# Fitting a minibinder to a Lactobacillaceae damage-inducible protein

The surface this binder covers is a stretch of exposed beta strand, flanked by helices, on a damage-inducible protein from Lactobacillaceae. It offers backbone for hydrogen bonding and a mix of oily and charged side chains. The structures and binding changes described here come from a prediction model, so they are plausible estimates and not measurements.

The target sequence: MSHKSLAVVEYLKMNNLTISAAESLTGGLFQSTIVKYPGASKIFEGGFVTYSEWAKTKLLGVPADEIKKFGVVSNEVARSMARGCQHVMGSDIGVGFTGAAGPTTLNGKAIGTAWIGFHFDGKDHSILVNDSSLGRNDFREYCVNVAFKELSHILNMGELGNE

The starting minibinder, 88 residues long: DDDDEADLLDAEALEALLEQLGDLVVSDQAEGLPVVAYNVGLTRAKARQLIRAIKKRFPDVPIRLYITFKDRPGPDPLFQVNGPGDFN

Co-folded model of the target and the binder:
């Protein structure tokens, strides 16, 4: 599994782009990864850990009826979290993480499920991550790495980290 | 070791994955964005089952599918379903 976090952070710094995030299952790991790098304050003002449904609604404006209709682990909620944090923080990019790190059993085979939403340049994008084998914390870390990988594609950074 | 041959996704689990992917197809194709999914810890049998089901359900939709196999550590291989690319 390749890590793209340094390349993304450097790209954001060079292009004067800012980023925020709203994290549920990842509990701040994405934002913590950003601040590992010197100069992070140029691109990162802050973000959110919205672990409960109430916190998603209260802090990010995720509609309560959207959570009820689609579930908190959903494409729609991940997108709303990304838009919500982008709007509140005034950043160029918003990233939303919602999921269940497992073990969640679906007919005898446990899978973890996460949706990662992205809001950038007026467009919403999301990706699906399913896990059948990682432990809880390994899955949370995997989701963070996936988010940076997909950010490199969304930002059109060219071929980064060919694996 | 082939102990996982009976370990295919059951019909409900497979349908749930396909429905989740369908949500991406509807939302991301409308925005002109690639459809991307990551699947960790599949057996080779489950991965083949999933790829065949995706081709049947979304025959003309390019999907970037990253699969980490349960029995092989390493980088996440990319499977370009219904499009050009390298498969492992």
């Amino acid at each position: 599994m390749s890590h793209k976090s340094l390349a993304v952070v450097e790209y954001l710094k060079m292009n004067n782009l800012t980023i925020s995030a709203a994290e549920s299952l990842t509990g701040g790991l994405f934002q913590s990864t950003i601040v590992k790098y010197p100069g992070a304050s140029k691109i990162f003002e802050g973000g959110f850990v919205t672990y409960s449904e109430w916190a998603k609604t209260k802090l990010l404006g995720v509609p309560a009826d959207e959570i009820k209709k689609f579930g908190v682990v959903s494409n729609e909620v991940a997108r709303s979290m990304a838009r919500g944090c982008q709007h509140v923080m005034g950043s160029d990019i918003g990233v939303g993480f919602t999921g269940a790190a497992g073990p969640t059993t679906l007919n005898g085979k446990a899978i973890g499920t996460a949706w990662i939403g992205f809001h950038f340049d007026g467009k919403d994008h999301s990706i699906l991550v399913n896990d059948s084998s990682l432990g809880r914390n390994d899955f949370r870390e995997y989701c963070v790495n996936v988010a940076f990988k997909e950010l490199s594609h969304i930002l059109n950074m060219g071929e980064l980290g060919n694996e | 070791d082939d102990d996982d041959e009976a370990d295919l996704l059951d019909a409900e689990a497979l349908e749930a994955l396909l429905e989740q992917l369908g949500d991406l197809v509807v939302s991301d194709q409308a925005e002109g964005l690639p459809v991307v999914a990551y699947n960790v810890g599949l057996t080779r049998a489950k991965a083949r089952q999933l790829i065949r089901a995706i081709k049947k359900r979304f025959p003309d939709v390019p999907i970037r599918l990253y699969i980490t196999f349960k029995d092989r550590p390493g980088p996440d291989p990319l499977f370009q379903v219904n499009g050009p690319g390298d498969f492992n």

The binder's strand 1 pairs with the backbone of target Leu128, Asn130 and Ser132. Its helix 1 lies over target Trp115, while strand 2 and a loop meet the target helix running from Tyr142 to His153. Each step makes substitutions in the parent sequence, meaning the best design so far.

## Helix 1 and the neighbouring strands

What does D7E/L24Q/Y38W do? Computed binding goes down, and the binder has no reliable placement. In the parent sequence, Asp7 makes no lasting contact, Leu24 rests on target Trp115 and Ser126, and Tyr38 nestles among target Ile127, Val129, Tyr142, Val146 and Lys149 while hydrogen bonding to Glu150. Tryptophan is bulkier than tyrosine and lacks its hydroxyl, and glutamine is more polar than leucine, so either could be responsible.

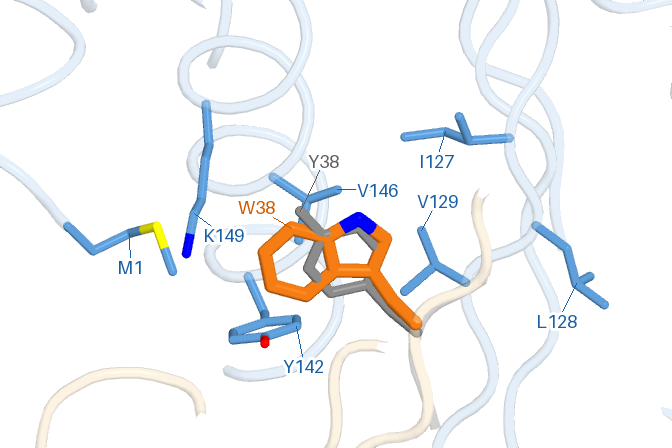
Y38W, with the old side chain in gray, the new in orange, and target residues including Ile127, Tyr142 and Val146 in blue. Throughout, dashed lines are the polar contacts of just the one model drawn; the text follows the consensus of the predictions, so the two can differ.

How does D23K/L24K/V36W fare? Predicted binding is far weaker, and the pose becomes uncertain. Binder Asp23 only grazes target Asn75, so the other positions are likelier causes. Lysine puts a charge where binder Leu24 covers target Trp115, and tryptophan may not fit where binder Val36 meets target Ile127.

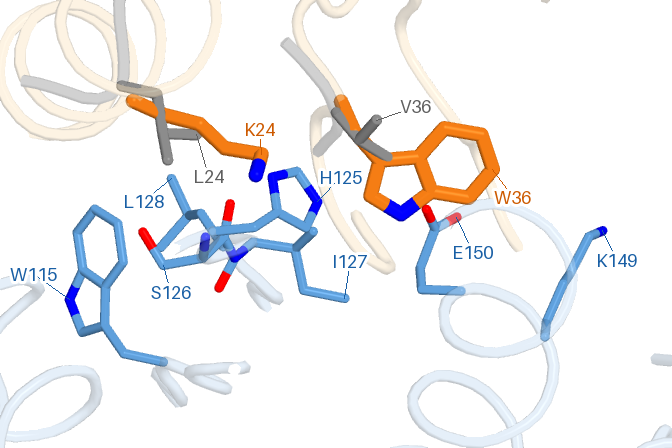
V36W and L24K, overlaid on the parent's pose, near target Trp115, Ser126 and Ile127.

What about D7E/L24F/R64K? Computed binding goes down. Binder Phe24 keeps the leucine's partners and adds target Asn75, Lys64 on strand 2 trades a hydrogen bond with target His153 for a salt bridge with Glu150, and position 7 stays uninvolved. The binder also shifts, and its Gln20 leaves target Trp115 and Leu128. The new contacts may not repay that rearrangement.

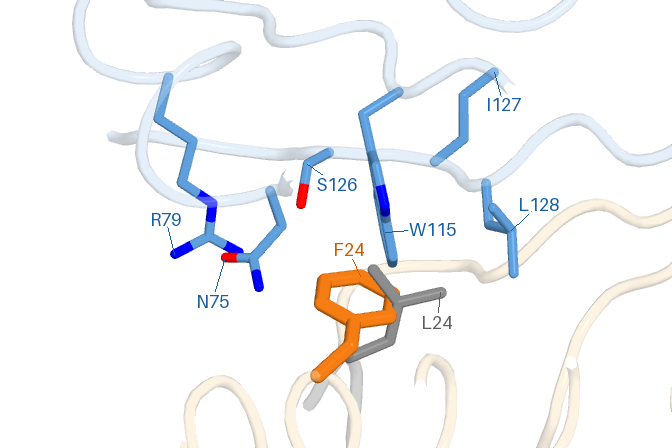
L24F beside target Asn75, Trp115 and Ser126.

What follows from S27A/P75V, in helix 1 and a loop? Predicted binding is stronger, and this becomes the parent sequence. Binder Ala27 gives up serine's hydrogen bond to target Arg79, and Val75 loses proline's faint contact with target Glu163. Elsewhere, binder Asp28 loses its hydrogen bond to target His125, while binder Val36 gains a backbone one with target Leu128. Better strand pairing could explain the gain, but neither substitution can be credited alone.

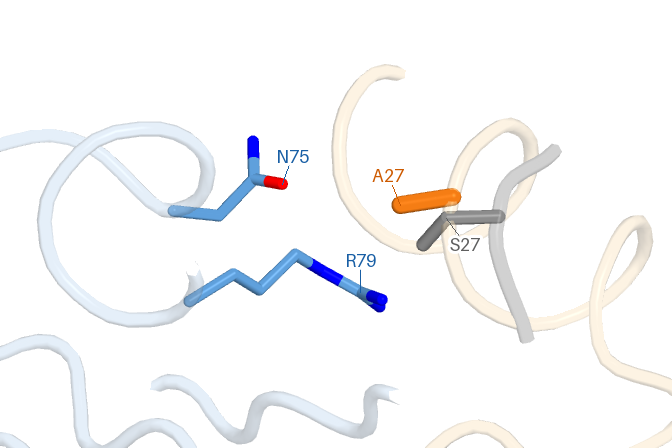
S27A next to target Asn75 and Arg79.

Where does L17Y/L24P/D76A lead? Computed binding falls sharply, with no dependable pose. The parent's Leu17 lies against target Asn130, its Leu24 against Trp115, and its Asp76 hydrogen bonds to Tyr142. Proline probably disrupts helix 1, since it cannot donate a backbone hydrogen bond, though the bulkier tyrosine and the lost carboxylate may contribute too.

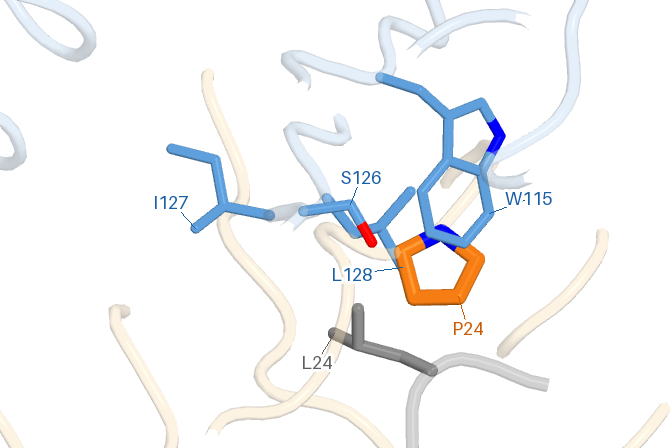
L24P, overlaid on the parent's pose, with target Trp115, Ser126 and Leu128.

## The loops and the target's flanking helix

Does N39A/D76E make a difference? Predicted binding is about the same, so the parent sequence stays. Binder position 39 just brushes target Asn130 either way. The longer Glu76 in the binder's loop keeps the hydrogen bond to target Tyr142, reaches Met1 and forms a salt bridge with Lys149. Exposed salt bridges compete with water, which may be why this adds so little.

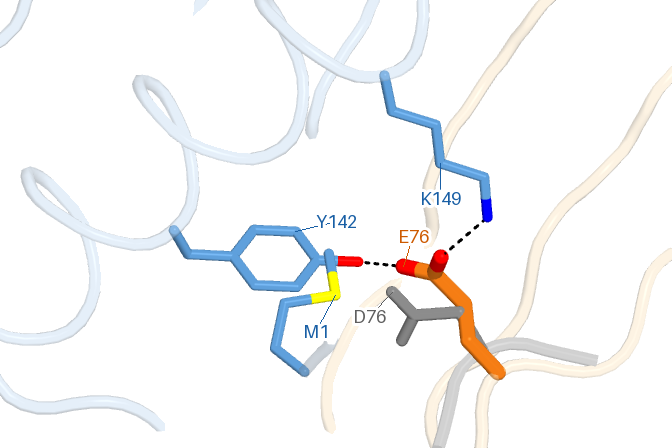
D76E with target Met1, Tyr142 and Lys149.

How does the binder respond to L33R/V36L/R64S? Predicted binding is much weaker, and no clear arrangement emerges. In the parent sequence, loop residue Leu33 leans on target Lys123 and His125, Val36 sits on target Ile127, and Arg64 engages target Glu150 and His153. Arginine near a lysine may be repelled, leucine favors strands less than valine does, and serine cannot keep the salt bridge. Their effects cannot be separated.

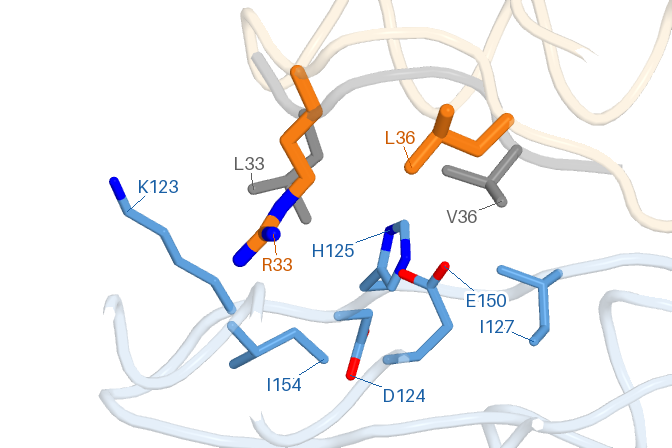
L33R and V36L near target Lys123, His125 and Ile127.

What happens with Y38I/R64A? Computed binding goes down steeply, leaving the binder's position unresolved. Binder Tyr38 and Arg64 both reach target Glu150, by a hydrogen bond and a salt bridge respectively. Neither replacement can do that, and isoleucine, though hydrophobic, probably cannot span the target's strand and helix as the ring does.

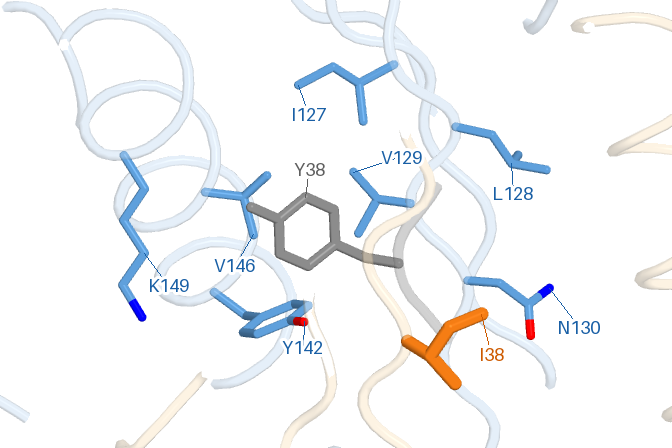
Y38I among target Ile127, Val129, Tyr142 and Val146.

And G32R/N39A? Predicted binding is essentially unchanged, and neither substitution is kept. Binder loop position 32 has no lasting partner before or after, and position 39 still skims target Asn130, which binder Val40 now also touches. With N39A again part of a neutral step, the asparagine side chain looks dispensable in this parent sequence.

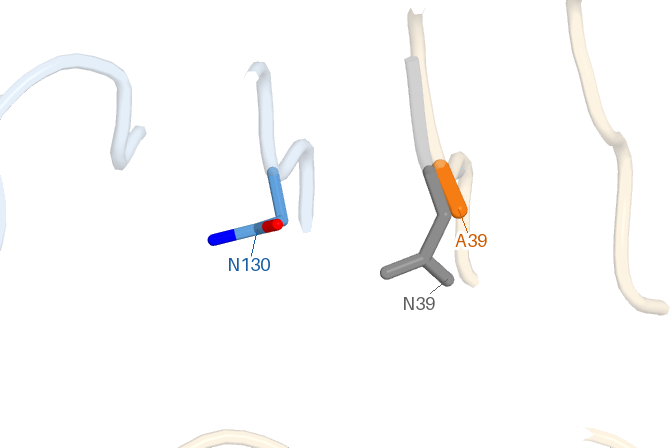
N39A beside target Asn130.

What comes of L24E/E31H/D76V? Computed binding drops a long way, and the pose cannot be trusted. Replacing binder Glu31 might ease repulsion from target Asp124, but any benefit is outweighed. Glutamate brings a charge to binder Leu24's seat on target Trp115, and valine cannot reproduce binder Asp76's hydrogen bond to target Tyr142.

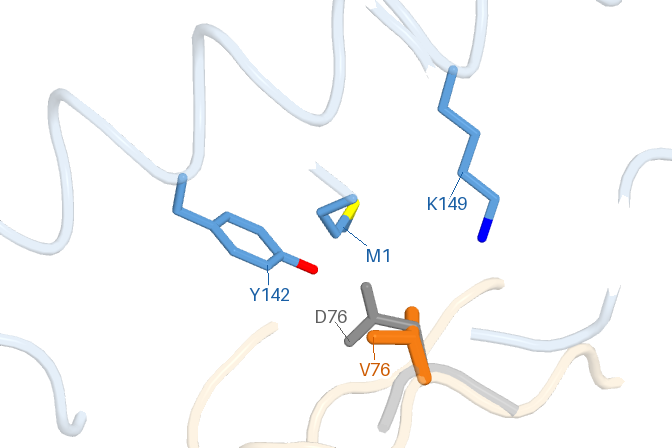
D76V, overlaid on the parent's pose, near target Met1, Tyr142 and Lys149.

## Along the paired strands

What is the effect of L33Q/V40Q? Predicted binding is far weaker, without a settled pose. Binder Val40 pairs its backbone with target Asn130 and Ser132 and fits against Asp131, Leu134 and Tyr142. Long, polar glutamine is probably a poor match for that niche, although losing binder Leu33's contact with target His125 may matter as well.

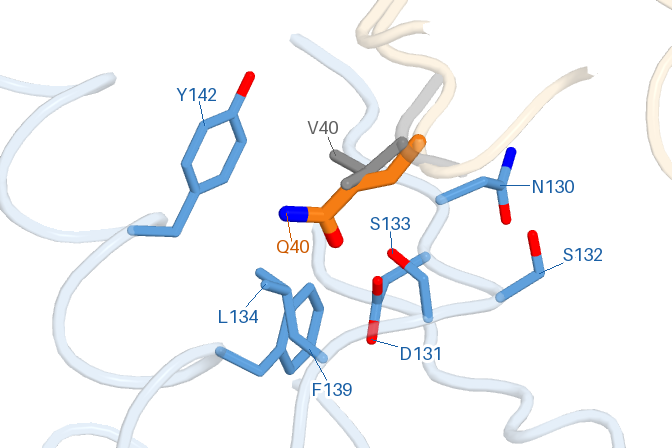
V40Q, overlaid on the parent's pose, among target Asp131, Leu134 and Tyr142.

How about L21F/Y38G? Computed binding goes down heavily, and the binder finds no convincing position. Its Leu21 has only a glancing contact with target Leu128, whereas its Tyr38 is extensively engaged. Glycine removes that whole side chain and loosens the strand, making it the likelier cause, though phenylalanine could also crowd helix 1.

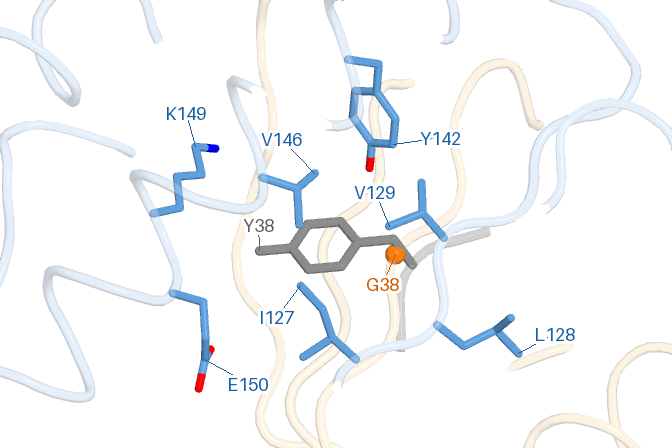
Y38G with target Ile127, Val129, Val146 and Glu150.

What does V40N/T68P bring? Predicted binding is weaker. Binder Asn40 hydrogen bonds to target Ser132 but loses valine's backbone pairing and its contacts with Leu134 and Tyr142. Binder Tyr38 also slips off target Val129, suggesting that the disturbance spreads along the strand. Binder Pro68, like threonine, hardly meets target Tyr142, but it could distort strand 2.

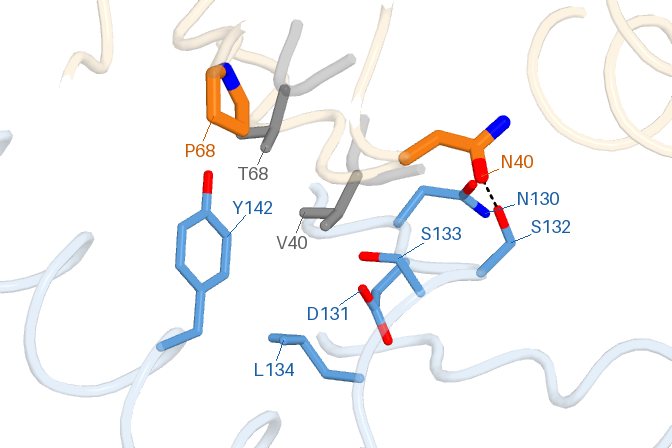
V40N and T68P near target Ser132, Leu134 and Tyr142.

How does Y38L/G41N turn out? Computed binding is greatly reduced, and the complex is poorly defined. Leucine lacks the ring and hydroxyl that binder Tyr38 presents to the target helix. Binder Gly41 hydrogen bonds through its backbone to target Ser132, and adding a side chain there might strain the loop.

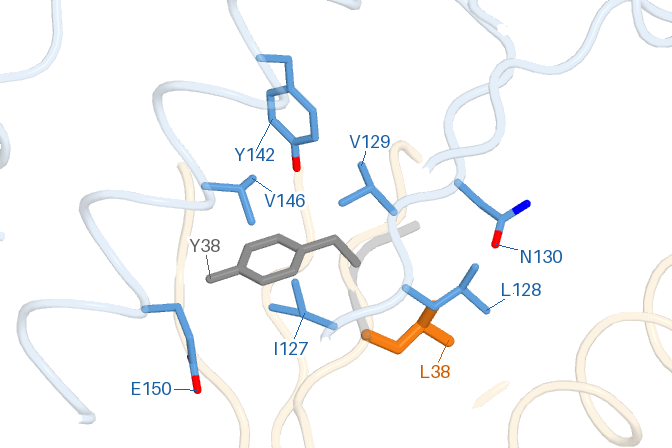
Y38L among target Val129, Tyr142, Val146 and Glu150.

## Across helix 1 and strand 1

What results from L17A/A27G/L42P? Predicted binding is much weaker, with the pose in doubt. Alanine shortens binder Leu17, which rests on target Asn130. Binder Ala27 only lightly meets target Asn75 and Arg79, as binder Leu42 does target Ser132, so glycine and proline may act through the backbone, loosening the helix and constraining the loop.

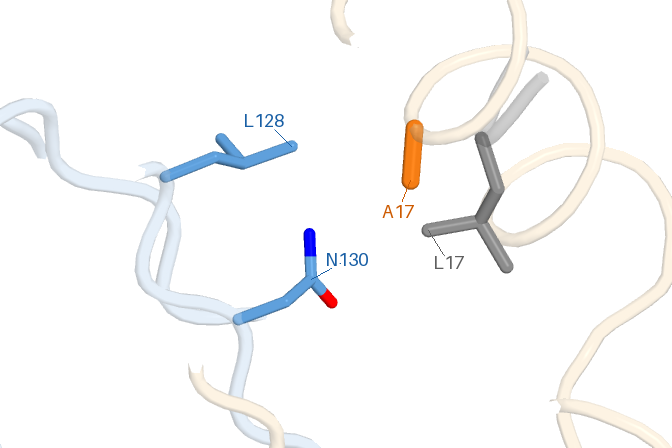
L17A beside target Leu128 and Asn130.

Where does A27S/V40D/D76E leave the design? Computed binding goes far down, and no reliable complex is predicted. Binder Ser27 is present in the starting design and Glu76 is tolerated in an earlier step, so suspicion falls on Asp40. Aspartate is a poor strand former, and its charge would be costly to bury against target Leu134 and Tyr142.

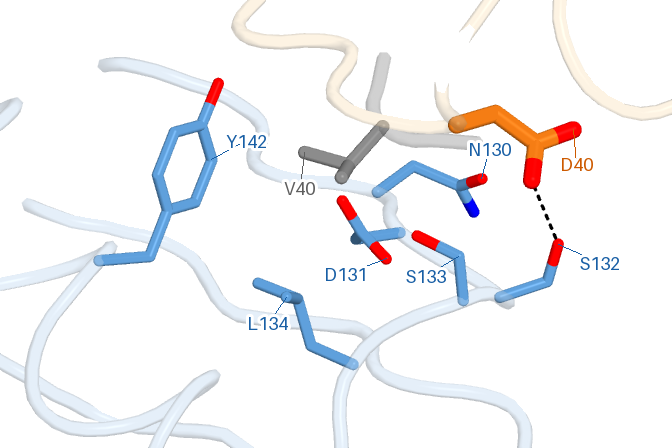
V40D with target Asp131, Leu134 and Tyr142.

What does D23H/D28Q/A37Y do? Predicted binding is far stronger, and the substitutions are kept. Where binder Ala37 scarcely reaches target Leu128, Tyr37 lies across Leu128 and Asn130 and hydrogen bonds to the latter. Binder Gln28 exchanges a salt bridge with target Arg79 for hydrogen bonds to Arg79 and Ser126, including the serine's backbone, while binder Glu31 takes over the salt bridge. Binder His23 only brushes target Asn75 and Trp115. The added packing and polar network plausibly outweigh some lost hydrogen bonding at target Ser132, but no substitution is tested alone.

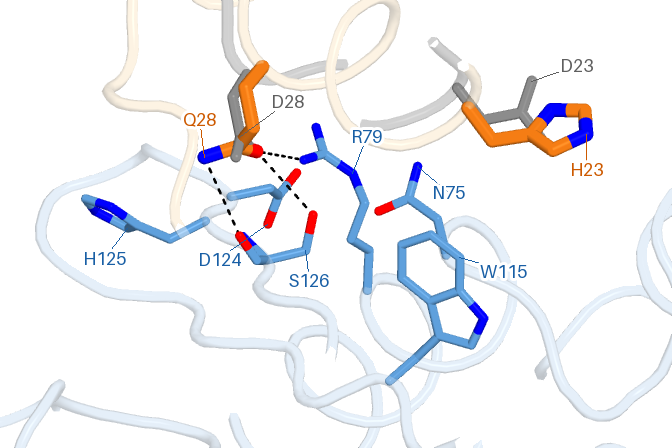
D28Q and D23H near target Asn75, Arg79, Trp115 and Ser126.

## The whole interface

The best design carries D23H/S27A/D28Q/A37Y/P75V. Its interface is confidently modelled, and its predicted binding is far stronger than that of the starting design.

Its sequence: DDDDEADLLDAEALEALLEQLGHLVVAQQAEGLPVVYYNVGLTRAKARQLIRAIKKRFPDVPIRLYITFKDRPGVDPLFQVNGPGDFN

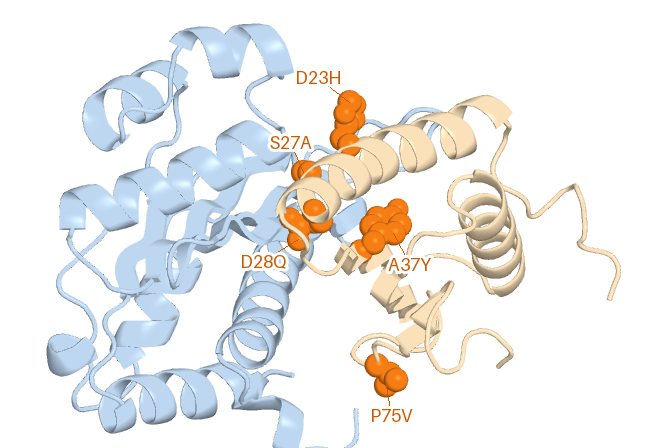
The final complex, with the target in pale blue, the binder in pale orange and side chains that differ from the start as orange spheres.

The predictions favor a binder that pairs its backbone with target Leu128, Asn130 and Ser132 through positions 36, 38 and 40. Compact valines suit binder positions 36 and 40, and tyrosine suits 38, where it spans the target's strand and helix and hydrogen bonds to Glu150. On helix 1, leucine is the preferred residue at position 24, over target Trp115. Every step that replaces one of these lowers computed binding, though always alongside other substitutions.

Around that core, the predictions favor an aromatic side chain that can hydrogen bond at binder position 37, together with glutamine at 28 and glutamate at 31 facing target Arg79. The best design also keeps leucines at 17 and 33, arginine at 64 near target Glu150, and an acidic residue at 76 near target Tyr142. The things to avoid appear to be polar or charged side chains at binder positions 24 and 40, replacements for Tyr38, and proline or glycine within the helix and strands that meet the target.